Side-chain changes in a helical minibinder against the negative modulator of initiation of replication

Target, the negative modulator of initiation of replication from Gammaproteobacteria: MIRKQSDEVMQKTITKLESLLNSEEFKQENKAVVRFLNILTILYRTNPEGFALATESLQGRTRVYFARDEGTLLMAGNHTKPKQIPDTPYWVITNTNSGRKMLMLEGAMQSMHLPEELIEQVRSYFTAN

Starting binder, a 63-residue miniprotein: QNEEEENEAFIEKVADEIKDILNEYFDKYFGGGSKEAIDAFEEFRDKVIEIVKKILRELLKKQ

A model of the two together, with the target as the first chain:
Amino acid sequence: MIRKQSDEVMQKTITKLESLLNSEEFKQENKAVVRFLNILTILYRTNPEGFALATESLQGRTRVYFARDEGTLLMAGNHTKPKQIPDTPYWVITNTNSGRKMLMLEGAMQSMHLPEELIEQVRSYFTAN
Amino acid sequence: QNEEEENEAFIEKVADEIKDILNEYFDKYFGGGSKEAIDAFEEFRDKVIEIVKKILRELLKKQ
Repeated sequence: MIRKQSDEVMQKTITKLESLLNSEEFKQENKAVVRFLNILTILYRTNPEGFALATESLQGRTRVYFARDEGTLLMAGNHTKPKQIPDTPYWVITNTNSGRKMLMLEGAMQSMHLPEELIEQVRSYFTAN
Repeated sequence: QNEEEENEAFIEKVADEIKDILNEYFDKYFGGGSKEAIDAFEEFRDKVIEIVKKILRELLKKQ
């Protein structure tokens, strides 16, 4: 795939995310929710504006996945178990199956124009267990 | 009333636990499913939870 965009911000995200995904700590993590939050943290920290747009894109569907406060997520659905994405202003639902977590990450990463190879690497942490 | 609040808290706790179990079961046996499979499972899961909550409310109202 040929990249057509300025890669300055994208390359920062790719580098940071690859470092996370290849770290021993991440590979040893057994809880999908922890893996999920760690990935989301990187997406926000490296590209806050891209992340904001991605969350709006996902929330345009039939469900509310992300919000700037816990209360919105508690009111928007049943049994969502919202958690704050560490060191970010965002909250995310976490009481989902791993396939849903993978779809949320895939959608956000696609909206942020990250390469499919990286998306597949992320996907492997939510579909192989 | 206090009893009604306690009953609803119990029902919500049961619903939470059922949701966790169903999600875990789907992950274990159907992890990596298509978007269509994930959507279908979530619809099934939510219907099961609603039925359980309805039954529990009826039972606790009559105790």

The site is largely polar and positively charged. Binder helix 1 runs along target N78, H79, K81 and N95 to S98, while helix 2 faces target R63, G99, R100 and L103. All structures and effects described here come from prediction, with no binding measured. Each variant is built on and compared with the template, the best design so far, which is initially the starting binder. Swaps always refer to the binder.

E4K+D20E+E43K+I55R appears highly detrimental to predicted binding. The variant cannot be placed reliably on the target. Of these positions, only D20 has a steady contact in the template, a salt bridge with target K81, and glutamate keeps the charge. The contacts therefore do not explain the loss, although arginine in place of the hydrophobic I55 might disturb the binder's own fold.

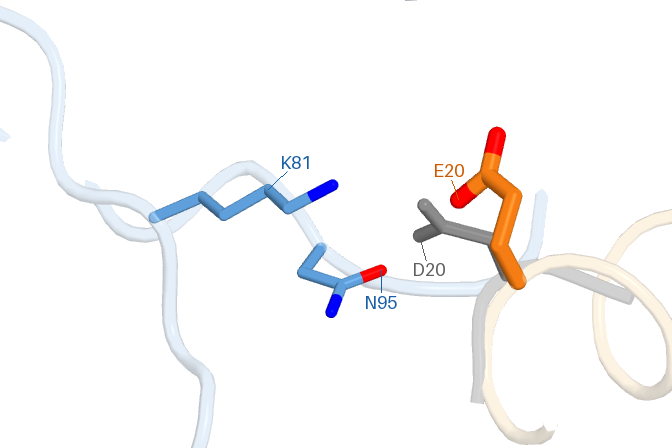
D20E near target K81 and N95, overlaid on the template's pose, with the old side chain gray, the new one orange and target residues blue. Here and below, any dashes link polar atoms that lie close in one sampled model; the text follows the consensus of the predictions, so the two can differ.

Following N23S+D27N, the binder is predicted to bind far more weakly. In the template, N23 hydrogen-bonds to target N95 and lies against T96 and N97, while D27 hydrogen-bonds to the side chain and backbone of target S98. No dependable binding mode remains. Serine may be too short, and asparagine may be a poorer hydrogen-bond acceptor than the charged aspartate.

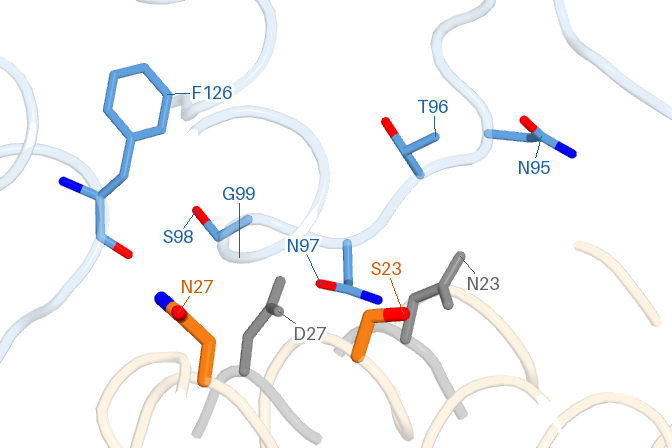
N23S+D27N beside target N95, T96, N97 and S98.

The sequence containing K19Y+D27Q binds much more loosely in the model, with no settled position. The template's K19 hydrogen-bonds to the backbone of target N78 and H79, which a rigid aromatic side chain may be unable to do. Glutamine also lengthens and neutralizes the partner of target S98. Either swap could be responsible.

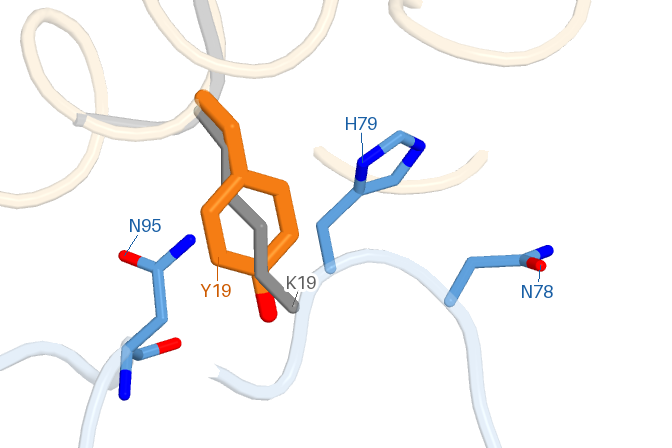
K19Y near target N78, H79 and N95, overlaid on the template's pose.

The model estimates that F26Y+G32N leaves binding essentially unchanged. Tyrosine rests against target N97 as phenylalanine does, and N32, in the binder's loop, packs against target T127, which glycine only grazes. Both positions seem to accept a little extra polar bulk without profit, and the template stays.

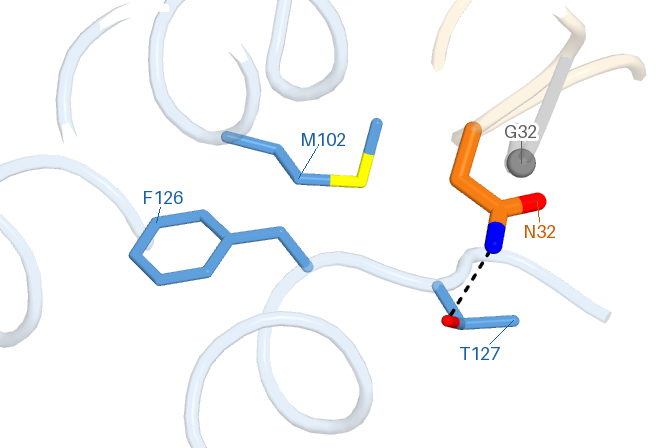
G32N near target M102, F126 and T127.

N23Q+D27Y+K28L+I38W probably brings a large loss in predicted affinity. The complex becomes too uncertain to assign contacts. K28 only brushes target N129, but N23 and D27 supply hydrogen bonds, and I38 fits against target G99, R100 and L103. Enlarging these three closely engaged side chains plausibly crowds the interface.

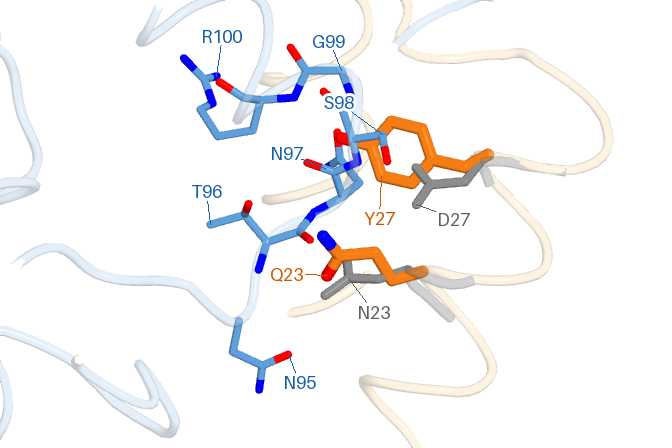
N23Q+D27Y along target N95 to R100, overlaid on the template's pose.

A15L+G32V+E42Q+D46Q appears strongly detrimental in the prediction, which yields no trustworthy complex. In the template, E42 forms salt bridges with target R63 and R100 and a hydrogen bond with target N97. Glutamine has a similar shape but no charge, making it a natural suspect. Leucine could also crowd target H79, against which the small A15 sits.

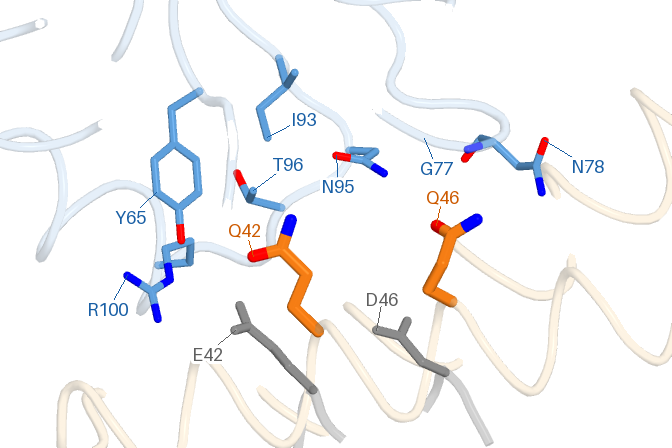
E42Q+D46Q with target residues including N78, N95, T96 and R100.

Following A15S+D16S+G32Q+E42Q, modelled binding is far weaker and the binder's placement is again unresolved. The charge facing the target arginines is removed once more, this time along with D16, which hydrogen-bonds to target H79. The repetition strengthens the case for an acid at position 42 without isolating it.

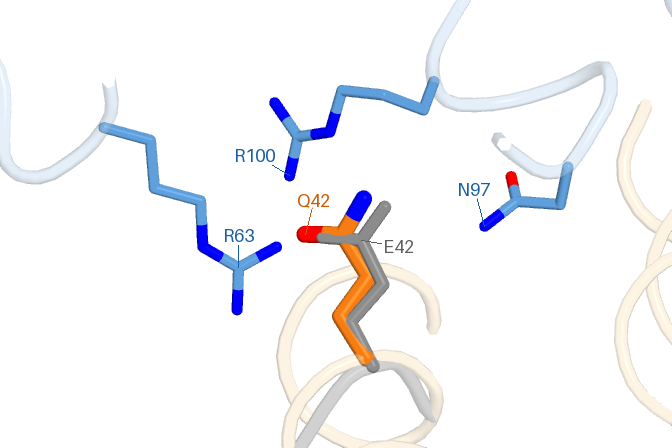
E42Q near target R63, N97 and R100, overlaid on the template's pose.

The sequence containing E12M+E42L is predicted to bind much more loosely. Both glutamates make polar contacts in the template, E12 with target H79 and E42 with the target arginines. Their hydrophobic replacements cannot form salt bridges, and no convincing arrangement emerges. Placing leucine between two positive charges is likely to be especially costly.

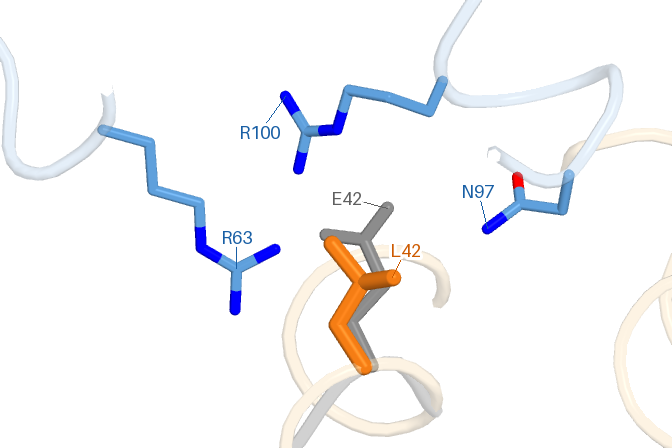
E42L near target R63, N97 and R100, overlaid on the template's pose.

The model estimates that E12L+A15K diminishes binding. Leucine loses both the hydrogen bond and the packing that E12 has with target H79. K15 still touches that histidine and adds a hydrogen bond to the backbone of target N78, evidently without compensating. The shift toward positive charge may be unwelcome on an already basic surface.

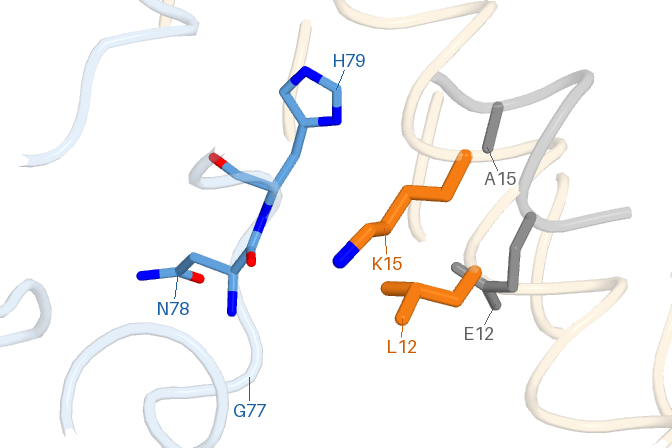
E12L+A15K beside target G77, N78 and H79.

F26M+D27N+D46S+E50P probably causes a steep fall in predicted affinity, leaving no reliable docking. The swaps remove the aromatic ring against target N97 and the carboxylate at target S98. D46 and E50 have little or no target contact, but proline lacks the backbone NH that a helix needs and may distort helix 2.

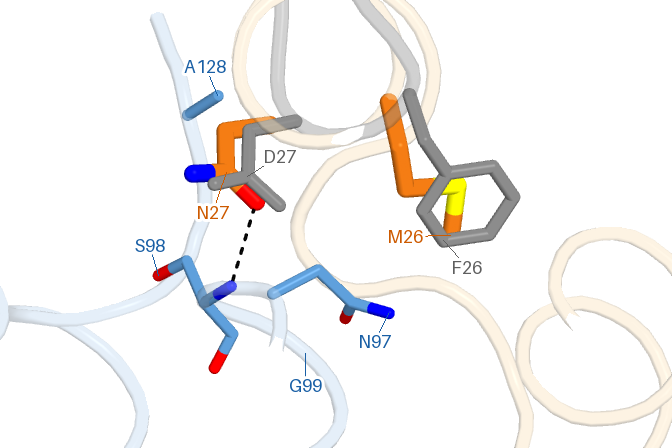
F26M+D27N near target N97, S98 and G99.

D27E+K28Y+E42K+R45I appears very damaging to computed binding, and the new contacts cannot be determined. Lysine at position 42 reverses the charge that pairs with target R63 and R100, probably outweighing any relief from removing R45, which lies near target R63. Glutamate at position 27 keeps its charge but may overreach target S98.

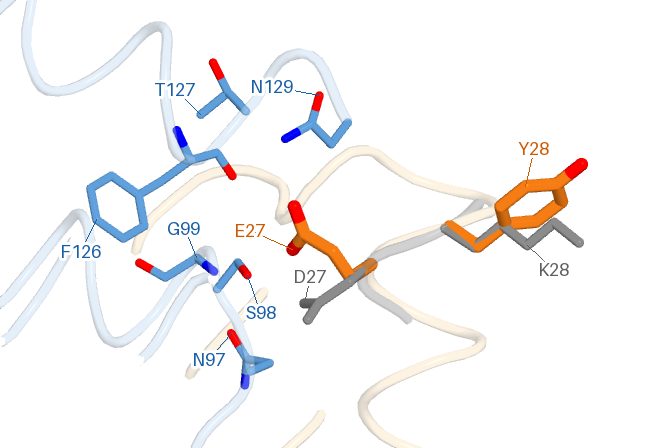
D27E+K28Y near target N97, S98, T127 and N129, overlaid on the template's pose.

Following E12L+K19R+K35E+E42D, the binder is expected to bind far more weakly, and its position is uncertain. K35E looks favorable in principle, since the template's K35 lies near the like charge of target R61. However, the shorter D42 may not span both of the target arginines that E42 reaches, and the swaps at 12 and 19 alter side chains that hydrogen-bond to target H79.

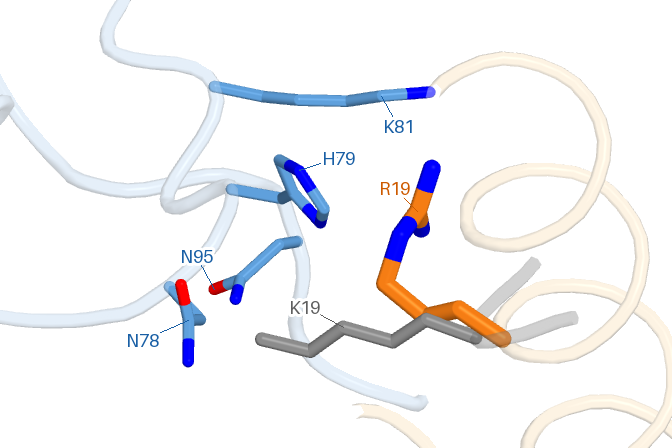
K19R among target N78, H79, K81 and N95.

The sequence containing F41Y+D46W binds with about the same predicted tightness. Y41 presses against target N97, which F41 scarcely reaches. W46 gains packing and a backbone-mediated hydrogen bond with target N78, and binder K53 also bonds there. Meanwhile helix 1 loses contacts, including the salt bridge from D20 to target K81. Gains and losses seem to cancel, and the swaps are not kept.

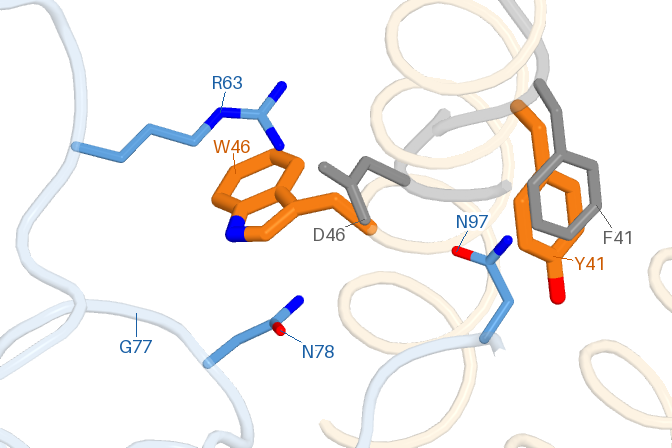
F41Y+D46W near target R63, N78 and N97.

The model estimates that E12S+D20E boosts binding, and this variant becomes the template. Serine all but withdraws from target H79. E20 keeps the salt bridge with target K81, and both it and binder D16 gain backbone-mediated hydrogen bonds with target N95. The longer acid may let helix 1 settle more favorably, though the two swaps are not separated. The hydrogen bond from E12 is evidently dispensable here.

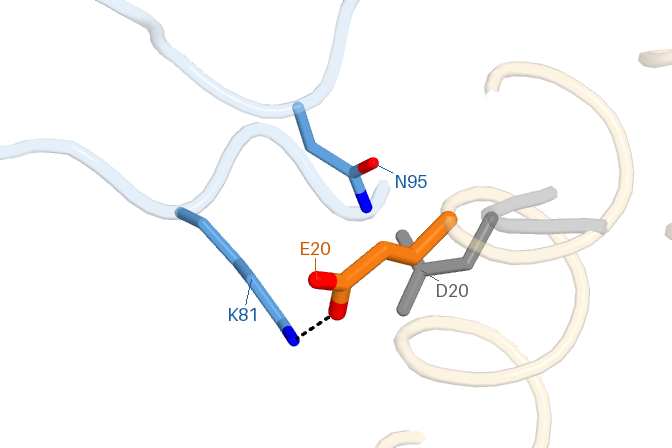
D20E beside target K81 and N95.

E42Y+R45Q probably means a large loss in predicted affinity. Here the complex remains interpretable. Y42 lies against target R63 but forfeits the salt bridges with R63 and R100 and the hydrogen bond to target N97. Q45 has no lasting contact. Binder D46 picks up a salt bridge with target R63, yet this apparently cannot replace a glutamate that engages both arginines.

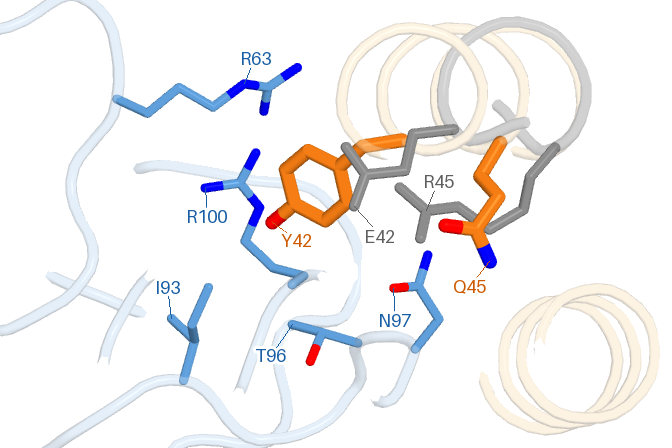
E42Y+R45Q near target R63, N97 and R100.

D16N+E17D appears inconsequential for predicted binding and is not adopted. N16 keeps the packing on target H79 and the backbone-mediated bond with target N95, but no longer hydrogen-bonds to the histidine or touches target K81. D17 loses the salt bridge that E17 makes with that lysine in the current template. These polar contacts seem to contribute little.

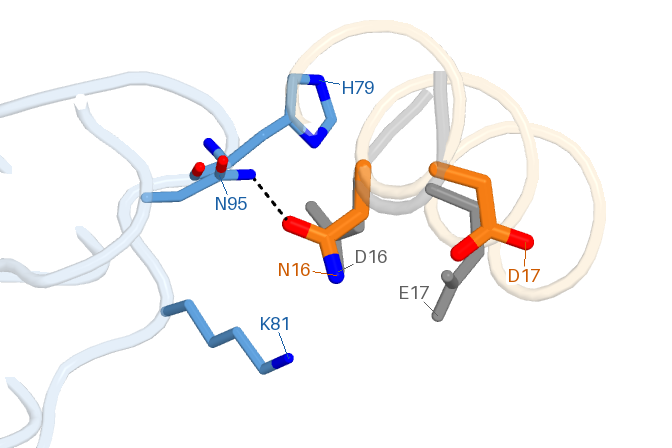
D16N+E17D near target H79, K81 and N95.

Following D16I+K19T, the binder is predicted to bind more strongly, and both swaps enter the template. I16 covers target H79 and K81, and T19 packs against target H79 and N95, although the old hydrogen bonds to H79 and the N78 backbone disappear. On helix 2, D46 gains a salt bridge with target R63 and K53 a hydrogen bond to target N78. Compact, uncharged side chains may suit the histidine ring better than the charged pair.

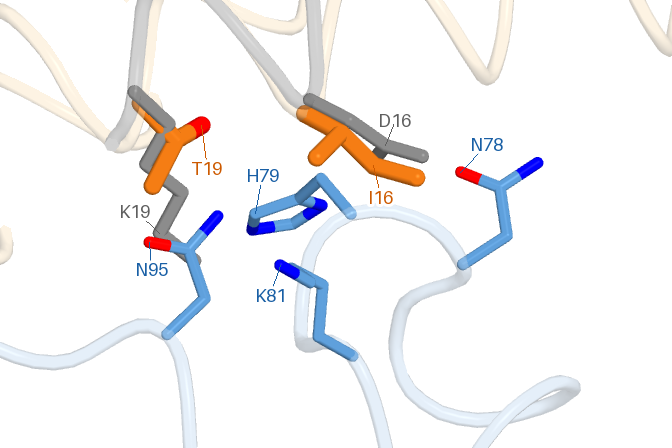
D16I+K19T against target N78, H79, K81 and N95.

The sequence containing E4K+E50A binds as tightly as the template in the model and is not carried forward. Neither position holds a steady target contact before or after the swaps, so the altered charges probably lie too far from the interface to matter.

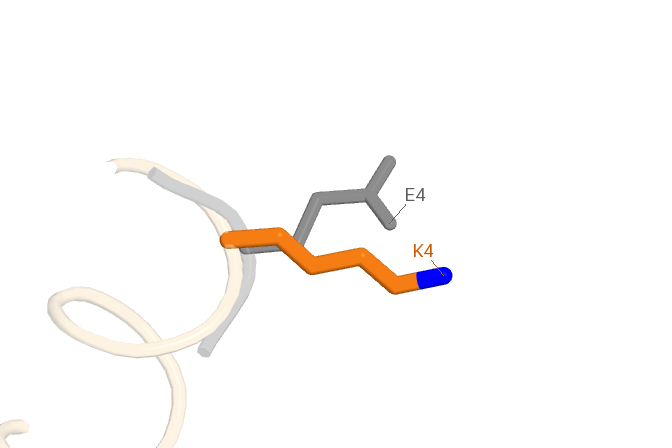
E4K, with no target residue close enough to be drawn.

The model estimates that G33A+E43K+R45Q+K61A boosts binding, and all four swaps are kept. Q45 hydrogen-bonds to target R63, where R45 presents a like charge. Binder N23 gains a hydrogen bond to the backbone of target N97, while E42 loses its bond to that residue. The other new side chains have no steady target contact, so R45Q is the likeliest cause, though it is not isolated. Its success here suggests that E42Y drove the earlier loss with E42Y+R45Q.

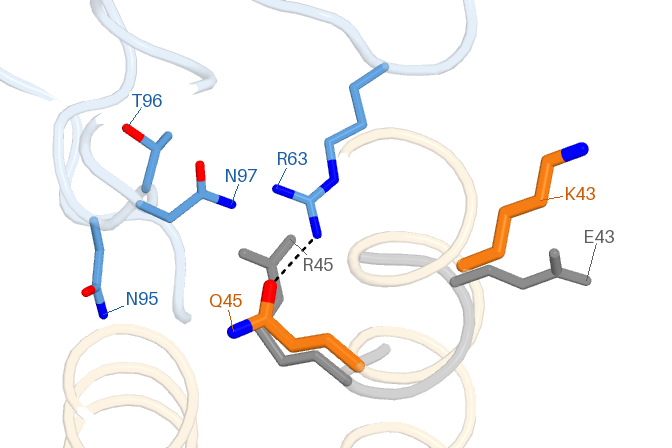
E43K+R45Q near target R63, N95, T96 and N97.

The best design overall carries E12S+D16I+K19T+D20E+G33A+E43K+R45Q+K61A. It is predicted to bind far better than the starting binder, with a confidently modelled interface.

Final binder: QNEEEENEAFISKVAIEITEILNEYFDKYFGGASKEAIDAFEKFQDKVIEIVKKILRELLAKQ

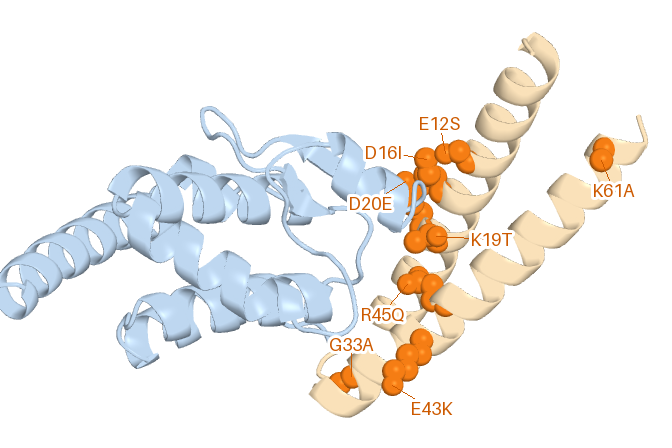
The final complex, with the target pale blue, the binder pale orange and side chains that differ from the start as orange spheres.

The predictions favor a binder that meets the target's basic residues with well-placed acids. E42 pairs with target R63 and R100, supported by D46 at R63 and D39 at R100, while E20 pairs with target K81. A neutral hydrogen-bonding residue at position 45 seems preferable to arginine. Along target N95 to S98, the model favors the short polar side chains of N23 and D27, with an aromatic ring at 26. Compact, uncharged residues at 16 and 19 suit target H79, which I49 also touches, and I38 supplies hydrophobic packing against target G99, R100 and L103.

The changes to avoid are chiefly those at 23, 27 and 42. Every variant altering one of them is predicted to bind far worse, even with conservative replacements, although each also carries other swaps. Proline within helix 2 and a charge in place of I55 are also suspect, and extra aromatic bulk at 41 and 46 brings no predicted gain.